The starting design is a nanobody set against a DUF503 domain-containing protein from an Acidobacteriota bacterium.

Target sequence: MRSRVVTFSFRTDVSGERQDQILNEIAGWKQIEGASHLNRDAKLGLLQRLCYAYVSHDADTDDVVRRLNEFPEIETASEPPRRHL

Starting nanobody: QVQLVETGGGLVQAGGSLRLSCVASGGAFSDLRMGWFRQAPGKERDFVAGIDLANGKTYYQDSVKGRFTISRDNAKNTVYLQMNSLKPEDTAVYYCKAFSVGINVRPDFALVWGRGTLVTVSS

Co-folded model of the target and the binder:
Amino acid sequence: MRSRVVTFSFRTDVSGERQDQILNEIAGWKQIEGASHLNRDAKLGLLQRLCYAYVSHDADTDDVVRRLNEFPEIETASEPPRRHL
Amino acid sequence: QVQLVETGGGLVQAGGSLRLSCVASGGAFSDLRMGWFRQAPGKERDFVAGIDLANGKTYYQDSVKGRFTISRDNAKNTVYLQMNSLKPEDTAVYYCKAFSVGINVRPDFALVWGRGTLVTVSS
């Protein structure tokens, strides 16, 4: 089974340093295999705020989305549409 | 499969220092972030410090900035955490974790944690 992905974005007023702090905290959750910016070298503000988290195949993805949306720094979190066969 | 081994924990007086090591084996590590997390009894694991192995960028929890220093020795596949000016609230089991950064997830690094090393800081 492959890990599922949740995407999320930070609000525009959140510093890059604070974004990194939150990503590193999220990486410590038991349900999370890793979390990072979509493009870690992005220079554009829009792309700098887009992130993903890899959710363990045994974890409740809806619970991860709920926990992510509890951060005041996160504008939105959601599971992307699955690719059809 | 990547394996992580932590060493260097122990008992130390407040104001003292310890150096933790995390040795990684079983894979290529150049595109990983490695980090230290700590867990006090009854609490979730909290991030302490991290380092991107490709470019050496470091990250610190605010409560440890200026006291703890994370570093790497890529030739030895080892990450170190130098802990200075230790306080009783730093008491915890310290865990090392490695995970992929960027969009190219490597399945062999999923949920890779060390076994932990206990740090006790007495007042």
């Amino acid at each position: 089974m492959r890990s599922r992905v949740v995407t999320f974005s930070f609000r525009t007023d959140v510093s890059g340093e604070r974004q990194d702090q939150i990503l590193n905290e999220i990486a410590g959750w038991k349900q999370i295999e890793g979390a990072s910016h979509l493009n870690r070298d992005a220079k554009l503000g829009l792309l700098q705020r887009l992130c993903y988290a890899y959710v363990s195949h045994d974890a409740d993805t809806d619970d991860v989305v709920r926990r992510l949306n509890e951060f005041p720094e996160i504008e939105t979190a959601s599971e992307p549409p699955r690719r059809h066969l | 499969q990547v394996q992580l081994v932590e060493t260097g924990g122990g008992l130390v007086q407040a104001g003292g220092s310890l150096r933790l090591s995390c040795v990684a084996s079983g894979g290529a590590f150049s595109d990983l972030r490695m980090g230290w997390f700590r867990q006090a009894p009854g609490k979730e694991r909290d991030f302490v410090a991290g380092i991107d192995l490709a470019n050496g960028k470091t990250y610190y929890q605010d409560s440890v900035k200026g006291r703890f220093t994370i570093s790497r020795d890529n030739a030895k596949n080892t990450v170190y955490l130098q802990m200075n000016s230790l306080k009783p609230e730093d008491t915890a089991v310290y865990y090392c974790k490695a995970f992929s950064v960027g969009i190219n997830v490597r399945p062999d690094f999923a949920l890779v944690w060390g076994r932990g090393t206990l740090v006790t800081v007495s007042s």

Residues are numbered sequentially along each chain, not by an antibody scheme. Every structure here, and every verdict on binding, comes from calculation rather than measurement.

The nanobody uses both its framework and its loops. Framework residues F37, F47 and W113 lie against the target helix carrying N24, E25, A27 and G28. On the same helix, the binder's R33 in CDR1 hydrogen-bonds to N24, while K57 and Y59 in CDR2 meet D20. CDR3 reaches the target's strands: K97 bonds to the backbone of A27 and I32, F99 rests on A27 and G34, A110 and L111 touch E33, and G102 and V105 meet Y52 and Y54 respectively. The binder's E44 and K65 form salt bridges with the target's R67 and E17.

## Round 1: positions 99, 110 and 111

With F99->L, A110->R and L111->M in CDR3, predicted affinity is much lower. The variant has no reliable pose, so its contacts cannot be read. Losing the ring over the target's A27 and G34 may matter, as may crowding near its E33, but the replacements cannot be judged separately.

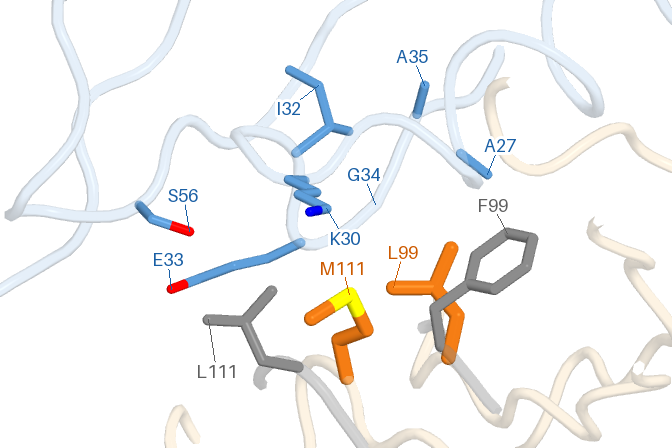
L111->M and F99->L, laid onto the earlier pose near the target's A27, E33 and G34, with old side chains gray, new ones orange and target residues blue. These views use one predicted model apiece and draw its polar contacts as dashes; only those that persist from model to model count as bonds in the text.

## Round 2: position 105

V105->P is predicted to be harmless. The valine lies against the target's Y54, and proline touches both Y52 and Y54. One small nonpolar side chain seems to serve as well as the other, and the starting design remains the running best.

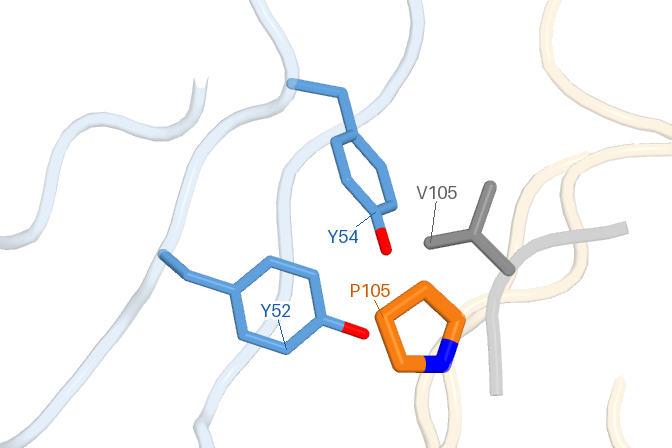
V105->P beside the target's Y52 and Y54.

## Round 3: positions 57 and 111

K57->R and L111->R together leave predicted affinity about level. Position 57 gives up its salt bridge with the target's D20 and sits near the like-charged R40. R111 rests against the target's E33 without forming a salt bridge, and the binder's K97 loses its backbone bonds. These contacts do not explain the level result, and neither replacement is kept.

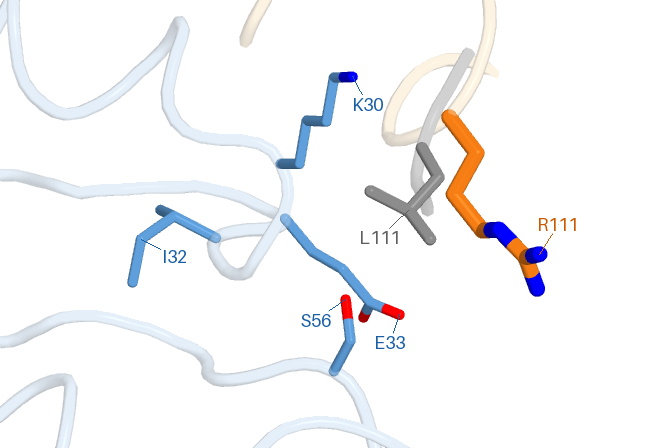
L111->R near the target's K30, I32 and E33.

## Round 4: position 111

L111->S is strongly favored by the calculation. Leucine only leans on the target's E33, whereas serine keeps that contact and adds a hydrogen bond. The binder's K97 also gains a bond to the E33 backbone. A small hydroxyl probably suits this acidic strand residue better than a bulky hydrocarbon does. This variant becomes the running best.

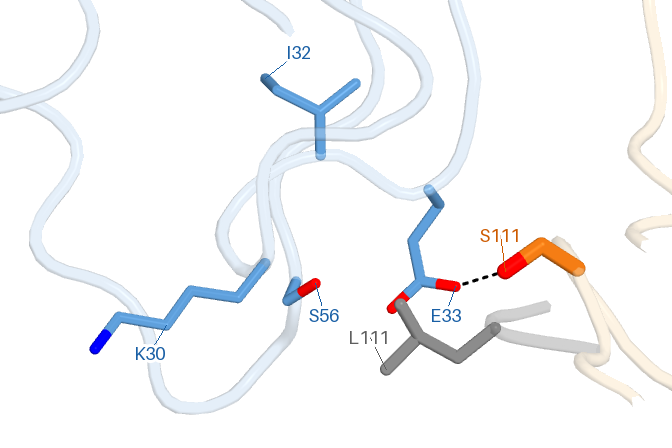
L111->S beside the target's E33, with K30 and I32 nearby.

## Round 5: positions 103 and 105

The modelled interface improves with I103->F and V105->L. Like the isoleucine, F103 contacts the target's L38, but it also lies against Y52, and its backbone hydrogen bond moves from Y54 to Y52. L105 lets go of Y54, which the binder's N104 backbone now engages. An aromatic ring plausibly fits this leucine and tyrosine patch well, though the credit belongs to the pair. Both are carried forward.

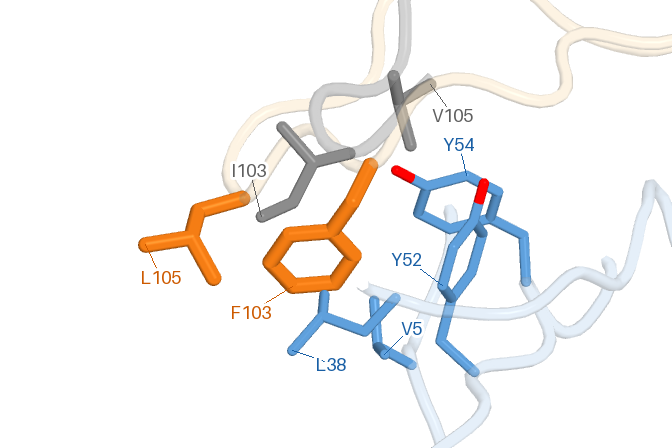
I103->F and V105->L by the target's L38, Y52 and Y54.

## Round 6: position 33

R33->N, in CDR1, is predicted to be very harmful. The arginine hydrogen-bonds to the target's N24, and without it no trustworthy pose emerges. Asparagine can also donate hydrogen bonds, so the missing length or positive charge may be what counts.

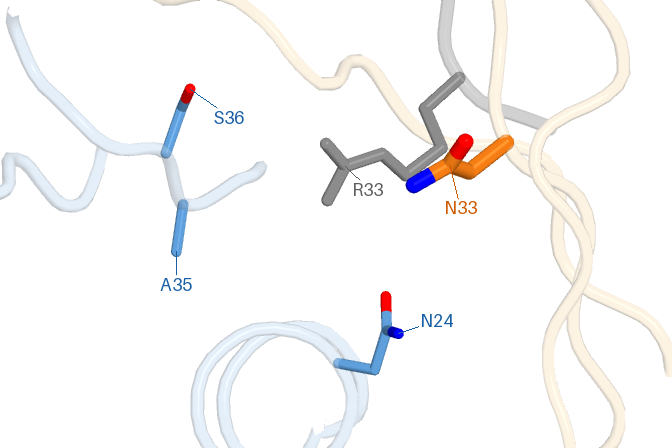
R33->N near the target's N24, A35 and S36.

## Round 7: positions 99 and 111

Pairing F99->Y with S111->N makes predicted affinity fall sharply. Y99 stays on the target's A27 and gains a hydrogen bond to N24, but leaves G34. N111 touches the target's E33 without serine's hydrogen bonds. The binder also loses the bond from K97 to E33, that from N104 to Y54, and the salt bridge from K57 to D20. New contacts with the target's E25, S36 and Y54 apparently do not compensate.

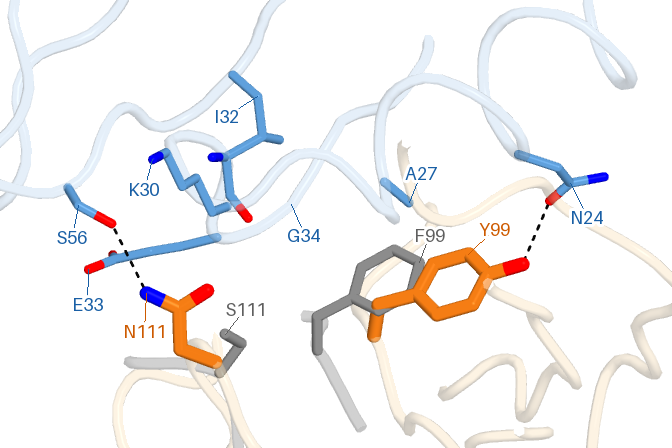
F99->Y and S111->N with the target's N24, A27, E33 and G34.

## Round 8: positions 105, 106 and 111

L105->T, R106->G and S111->R are computed to be highly unfavorable, and the variant finds no dependable placement. Neither L105 nor R106 has a lasting target contact, so suspicion falls on losing serine's bonds to the target's E33. Glycine could also loosen the loop.

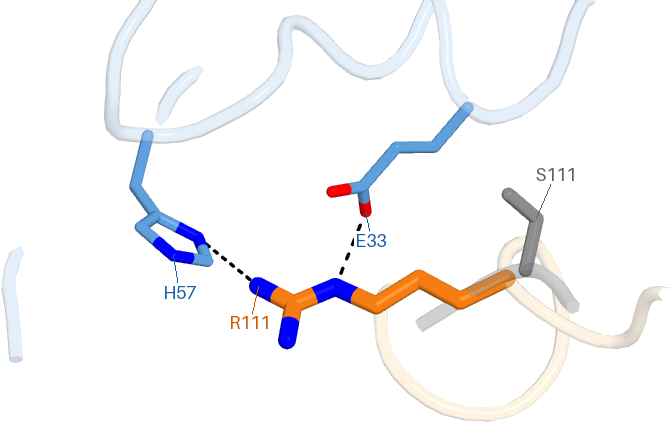
S111->R near the target's E33 and H57.

## Round 9: positions 99, 102 and 106

The modelled interface deteriorates badly with F99->R, G102->F and R106->T, leaving no credible pose. A charged group replaces the ring on the target's A27 and G34, and a bulky ring replaces the glycine whose backbone bonds to the target's Y52. Either could disturb the fit.

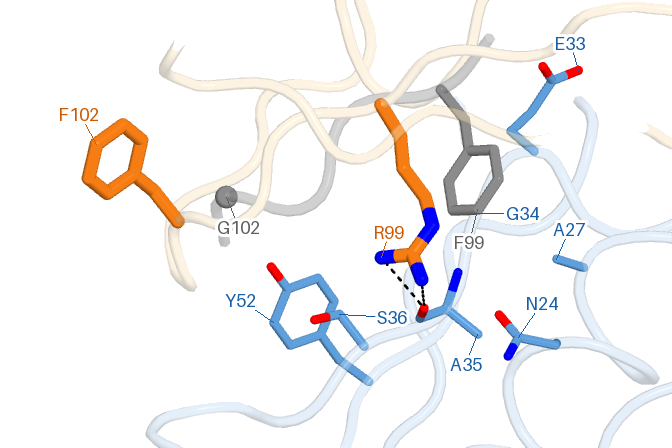
F99->R and G102->F near the target's A27, G34 and Y52.

## Round 10: position 102

For G102->N, the calculation shows no real preference. Glycine's backbone bond to the target's Y52 gives way to a glancing touch. The binder's F103 gains contact with the target's Y54, while N104 loses its bond there. Gains and losses seem to cancel, and the running best keeps glycine.

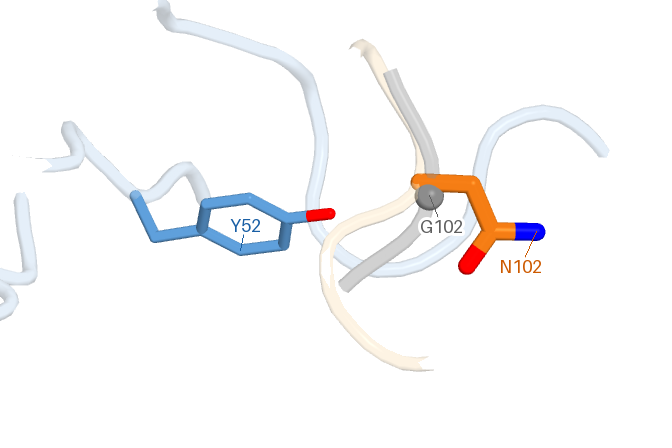
G102->N beside the target's Y52.

## Round 11: positions 33 and 99

R33->N combined with F99->Y is heavily disfavored by the calculation. The pose shifts, with both N33 and Y99 hydrogen-bonding to the target's N24. The binder gains contacts with the target's Q21 and E25, but its E44 loses the salt bridge to R67. Since N33 still reaches N24, that bond alone is probably not all that arginine contributes.

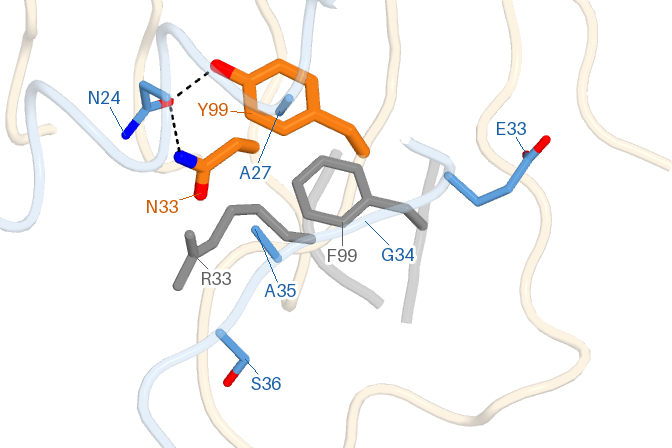
F99->Y and R33->N with the target's N24, A27 and G34.

## Round 12: positions 33 and 101

Predicted affinity is far lower with R33->N and V101->T, and the pose cannot be established. Threonine adds a hydroxyl where valine rests on the target's S36. Because R33->N alone gives a similar drop, little can be learned about the threonine.

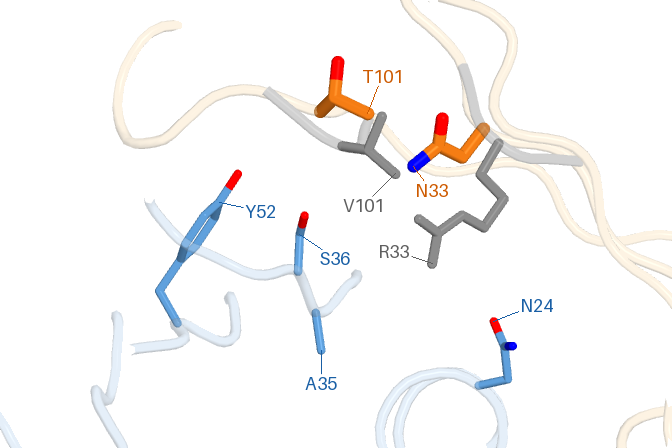
V101->T and R33->N near the target's N24, S36 and Y52.

## Round 13: positions 99, 102 and 111

F99->Y, G102->N and S111->N are together predicted to be helpful. The pose shifts, and N102, in place of glycine's bond to the target's Y52, lies against the loop residue R40 and bonds to its backbone. The binder's V101 and F103 now pair backbone to backbone with the target's H37, much as neighboring strands do. Y99 bonds to the target's N24 and N111 to its E33 backbone, while the salt bridge with its D20 passes from the binder's K57 to R33.

The same replacements at 99 and 111 are strongly disfavored in round 7, and G102->N is neutral in round 10. The benefit therefore depends on the combination, probably through the new backbone pairing. All three enter the running best.

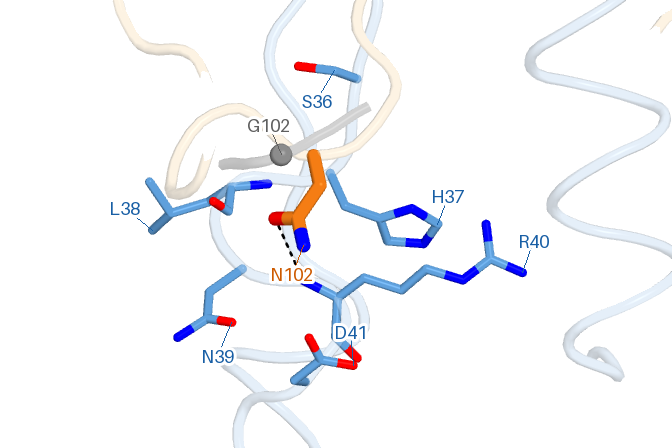
G102->N by the target's H37, L38, N39 and R40, with the old binder laid onto the new pose.

## Round 14: positions 59 and 104

Y59->W and N104->R are computed to be unfavorable. In CDR2, the larger ring adds the target's Q21 to its contact with D20. R104 still touches the target's N39 but lacks asparagine's backbone pairing with L38, and the binder's N102 loses its hold on R40. The cost may come from loosening CDR3 along this target loop.

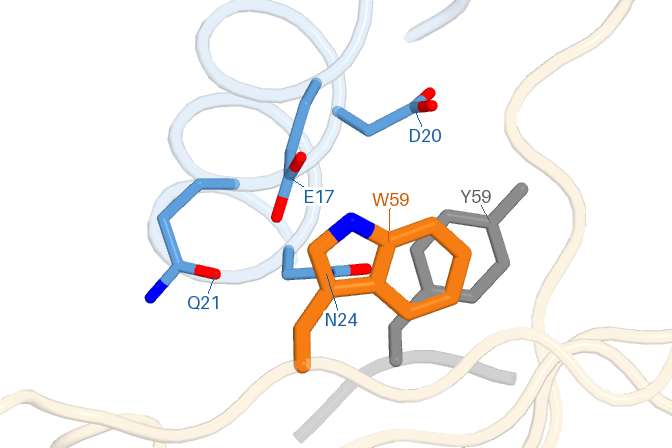
Y59->W near the target's D20, Q21 and N24.

## Round 15: positions 59, 99 and 103

With Y59->F, Y99->S and F103->L, the modelled interface deteriorates severely and no settled pose remains. Serine is probably too short to span the target's A27 and N24, and leucine offers less surface to its L38, Y52 and Y54. Position 59 also loses a hydroxyl near the target's D20. The blame cannot be divided among them.

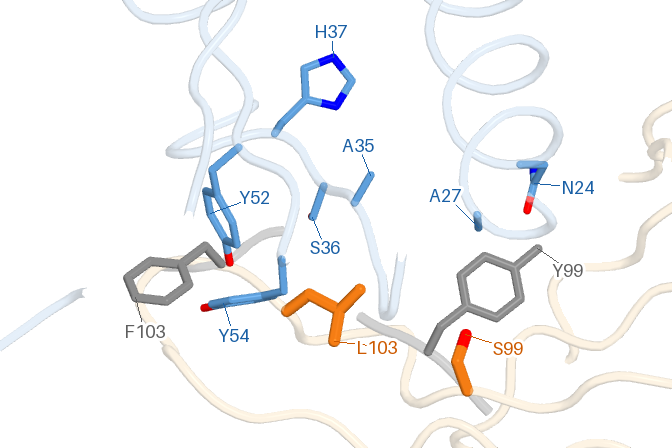
F103->L and Y99->S near the target's N24, A27, Y52 and Y54.

## Round 16: positions 53, 102 and 110

The calculation strongly disfavors L53->G, N102->F and A110->P, giving no convincing pose. Of the old residues, only N102 has a steady target contact, and a phenyl ring cannot reproduce an amide's hydrogen bond to the R40 backbone. Glycine and proline may also reshape CDR2 and CDR3.

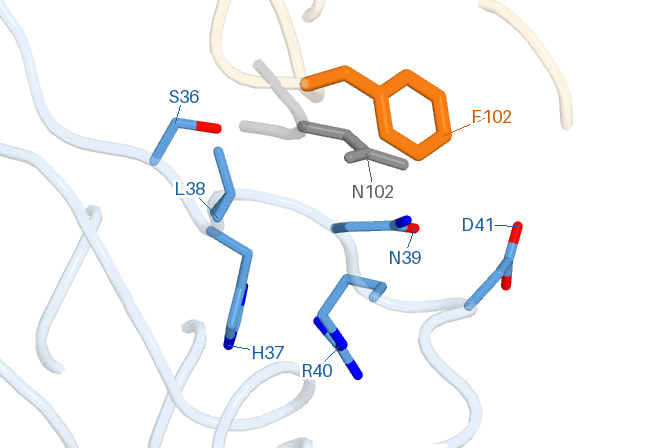
N102->F beside the target's L38, N39 and R40.

## Round 17: position 97

K97->H sends predicted affinity far lower, and the placement becomes uncertain. Lysine's amino group bonds to the backbone of the target's A27 and E33, linking the binder to both helix and strand. Histidine is shorter and mostly uncharged, so it probably cannot bridge them.

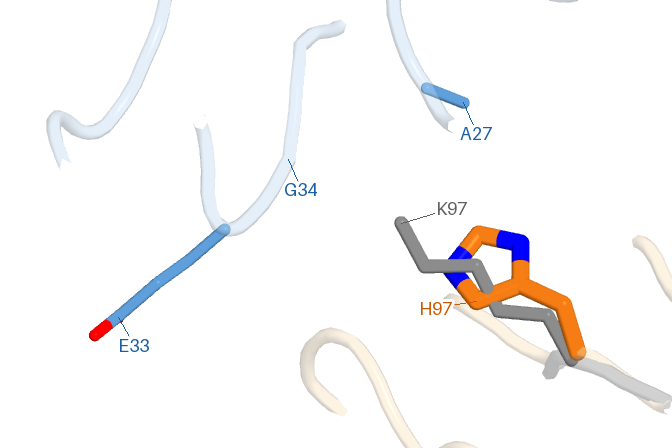
K97->H laid onto the earlier pose, near the target's A27, E33 and G34.

## Round 18: position 99

Y99->I is predicted to do substantial harm, with no reliable pose. Isoleucine is nonpolar, but lacks both the flat ring that covers the target's A27 and the hydroxyl that reaches its N24. Hydrophobicity alone appears insufficient.

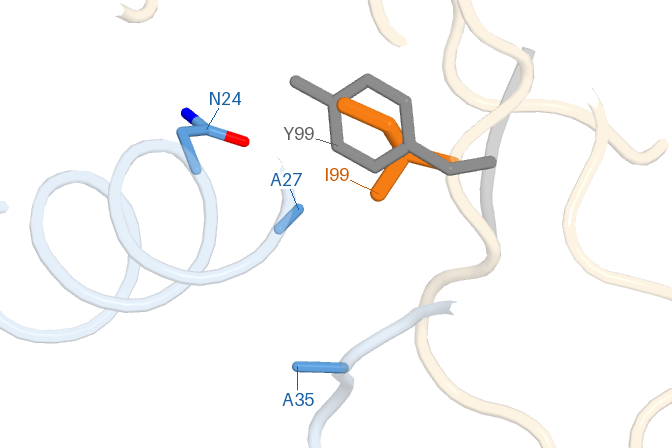
Y99->I near the target's N24, A27 and A35.

## Round 19: position 99

Y99->E is computed to be very unfavorable, and its pose is unresolved. Glutamate could in principle accept a hydrogen bond from the target's N24, but it would put a charge against the nonpolar A27. As with isoleucine, the missing ring is a plausible cause.

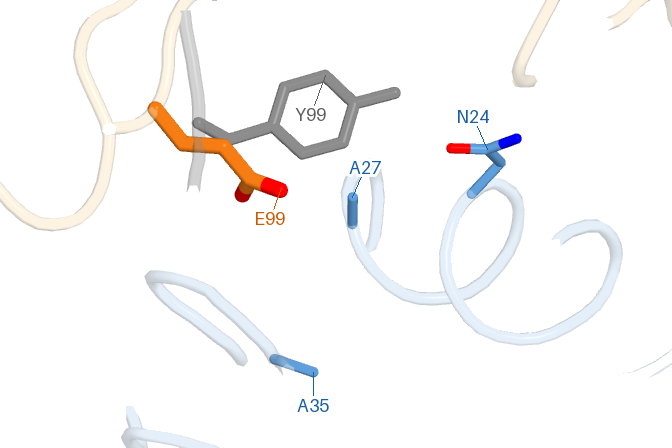
Y99->E laid onto the earlier pose, near the target's N24, A27 and A35.

## What the target wants

The best design overall comes from round 13 and carries F99->Y, G102->N, I103->F, V105->L and L111->N. Its modelled interface is confident, and its predicted affinity is far higher than at the start.

Final nanobody: QVQLVETGGGLVQAGGSLRLSCVASGGAFSDLRMGWFRQAPGKERDFVAGIDLANGKTYYQDSVKGRFTISRDNAKNTVYLQMNSLKPEDTAVYYCKAYSVNFNLRPDFANVWGRGTLVTVSS

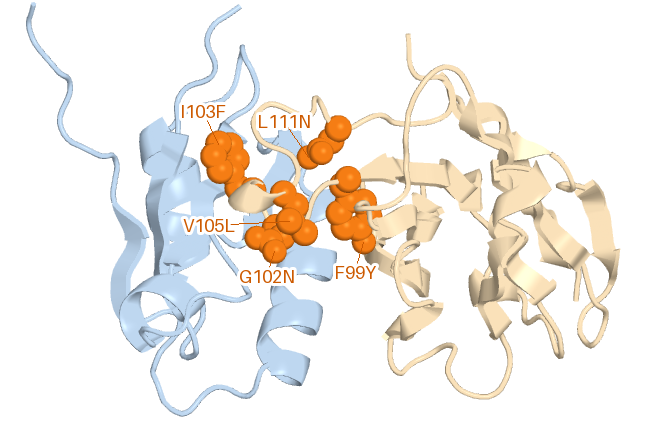
The whole final complex, with the target pale blue, the binder pale orange and side chains that differ from the start as orange spheres.

Along the target's helix, the predictions favor long, positive side chains at binder positions 33 and 97: arginine for D20 and N24, and lysine for the backbone of A27 and E33. Position 99 needs an aromatic ring over A27, with tyrosine favored only alongside N102 and N111. The binder's F37, F47 and W113 cover this helix too, and E44 pairs with the target's R67, though none of these is varied.

Along the strands and adjoining loop, the predictions favor a compact hydrogen-bonding residue at binder position 111, facing the target's E33. They also favor backbone pairing of binder residues 101, 103 and 104 with the target's H37 and L38, with N102 holding R40 and F103 covering L38, Y52 and Y54. Position 105 appears more tolerant.

The clearest things to avoid are asparagine at 33, histidine at 97 and a nonaromatic residue at 99. Phenylalanine at 102 and arginine at 104 are also suspect, although they appear only alongside other replacements.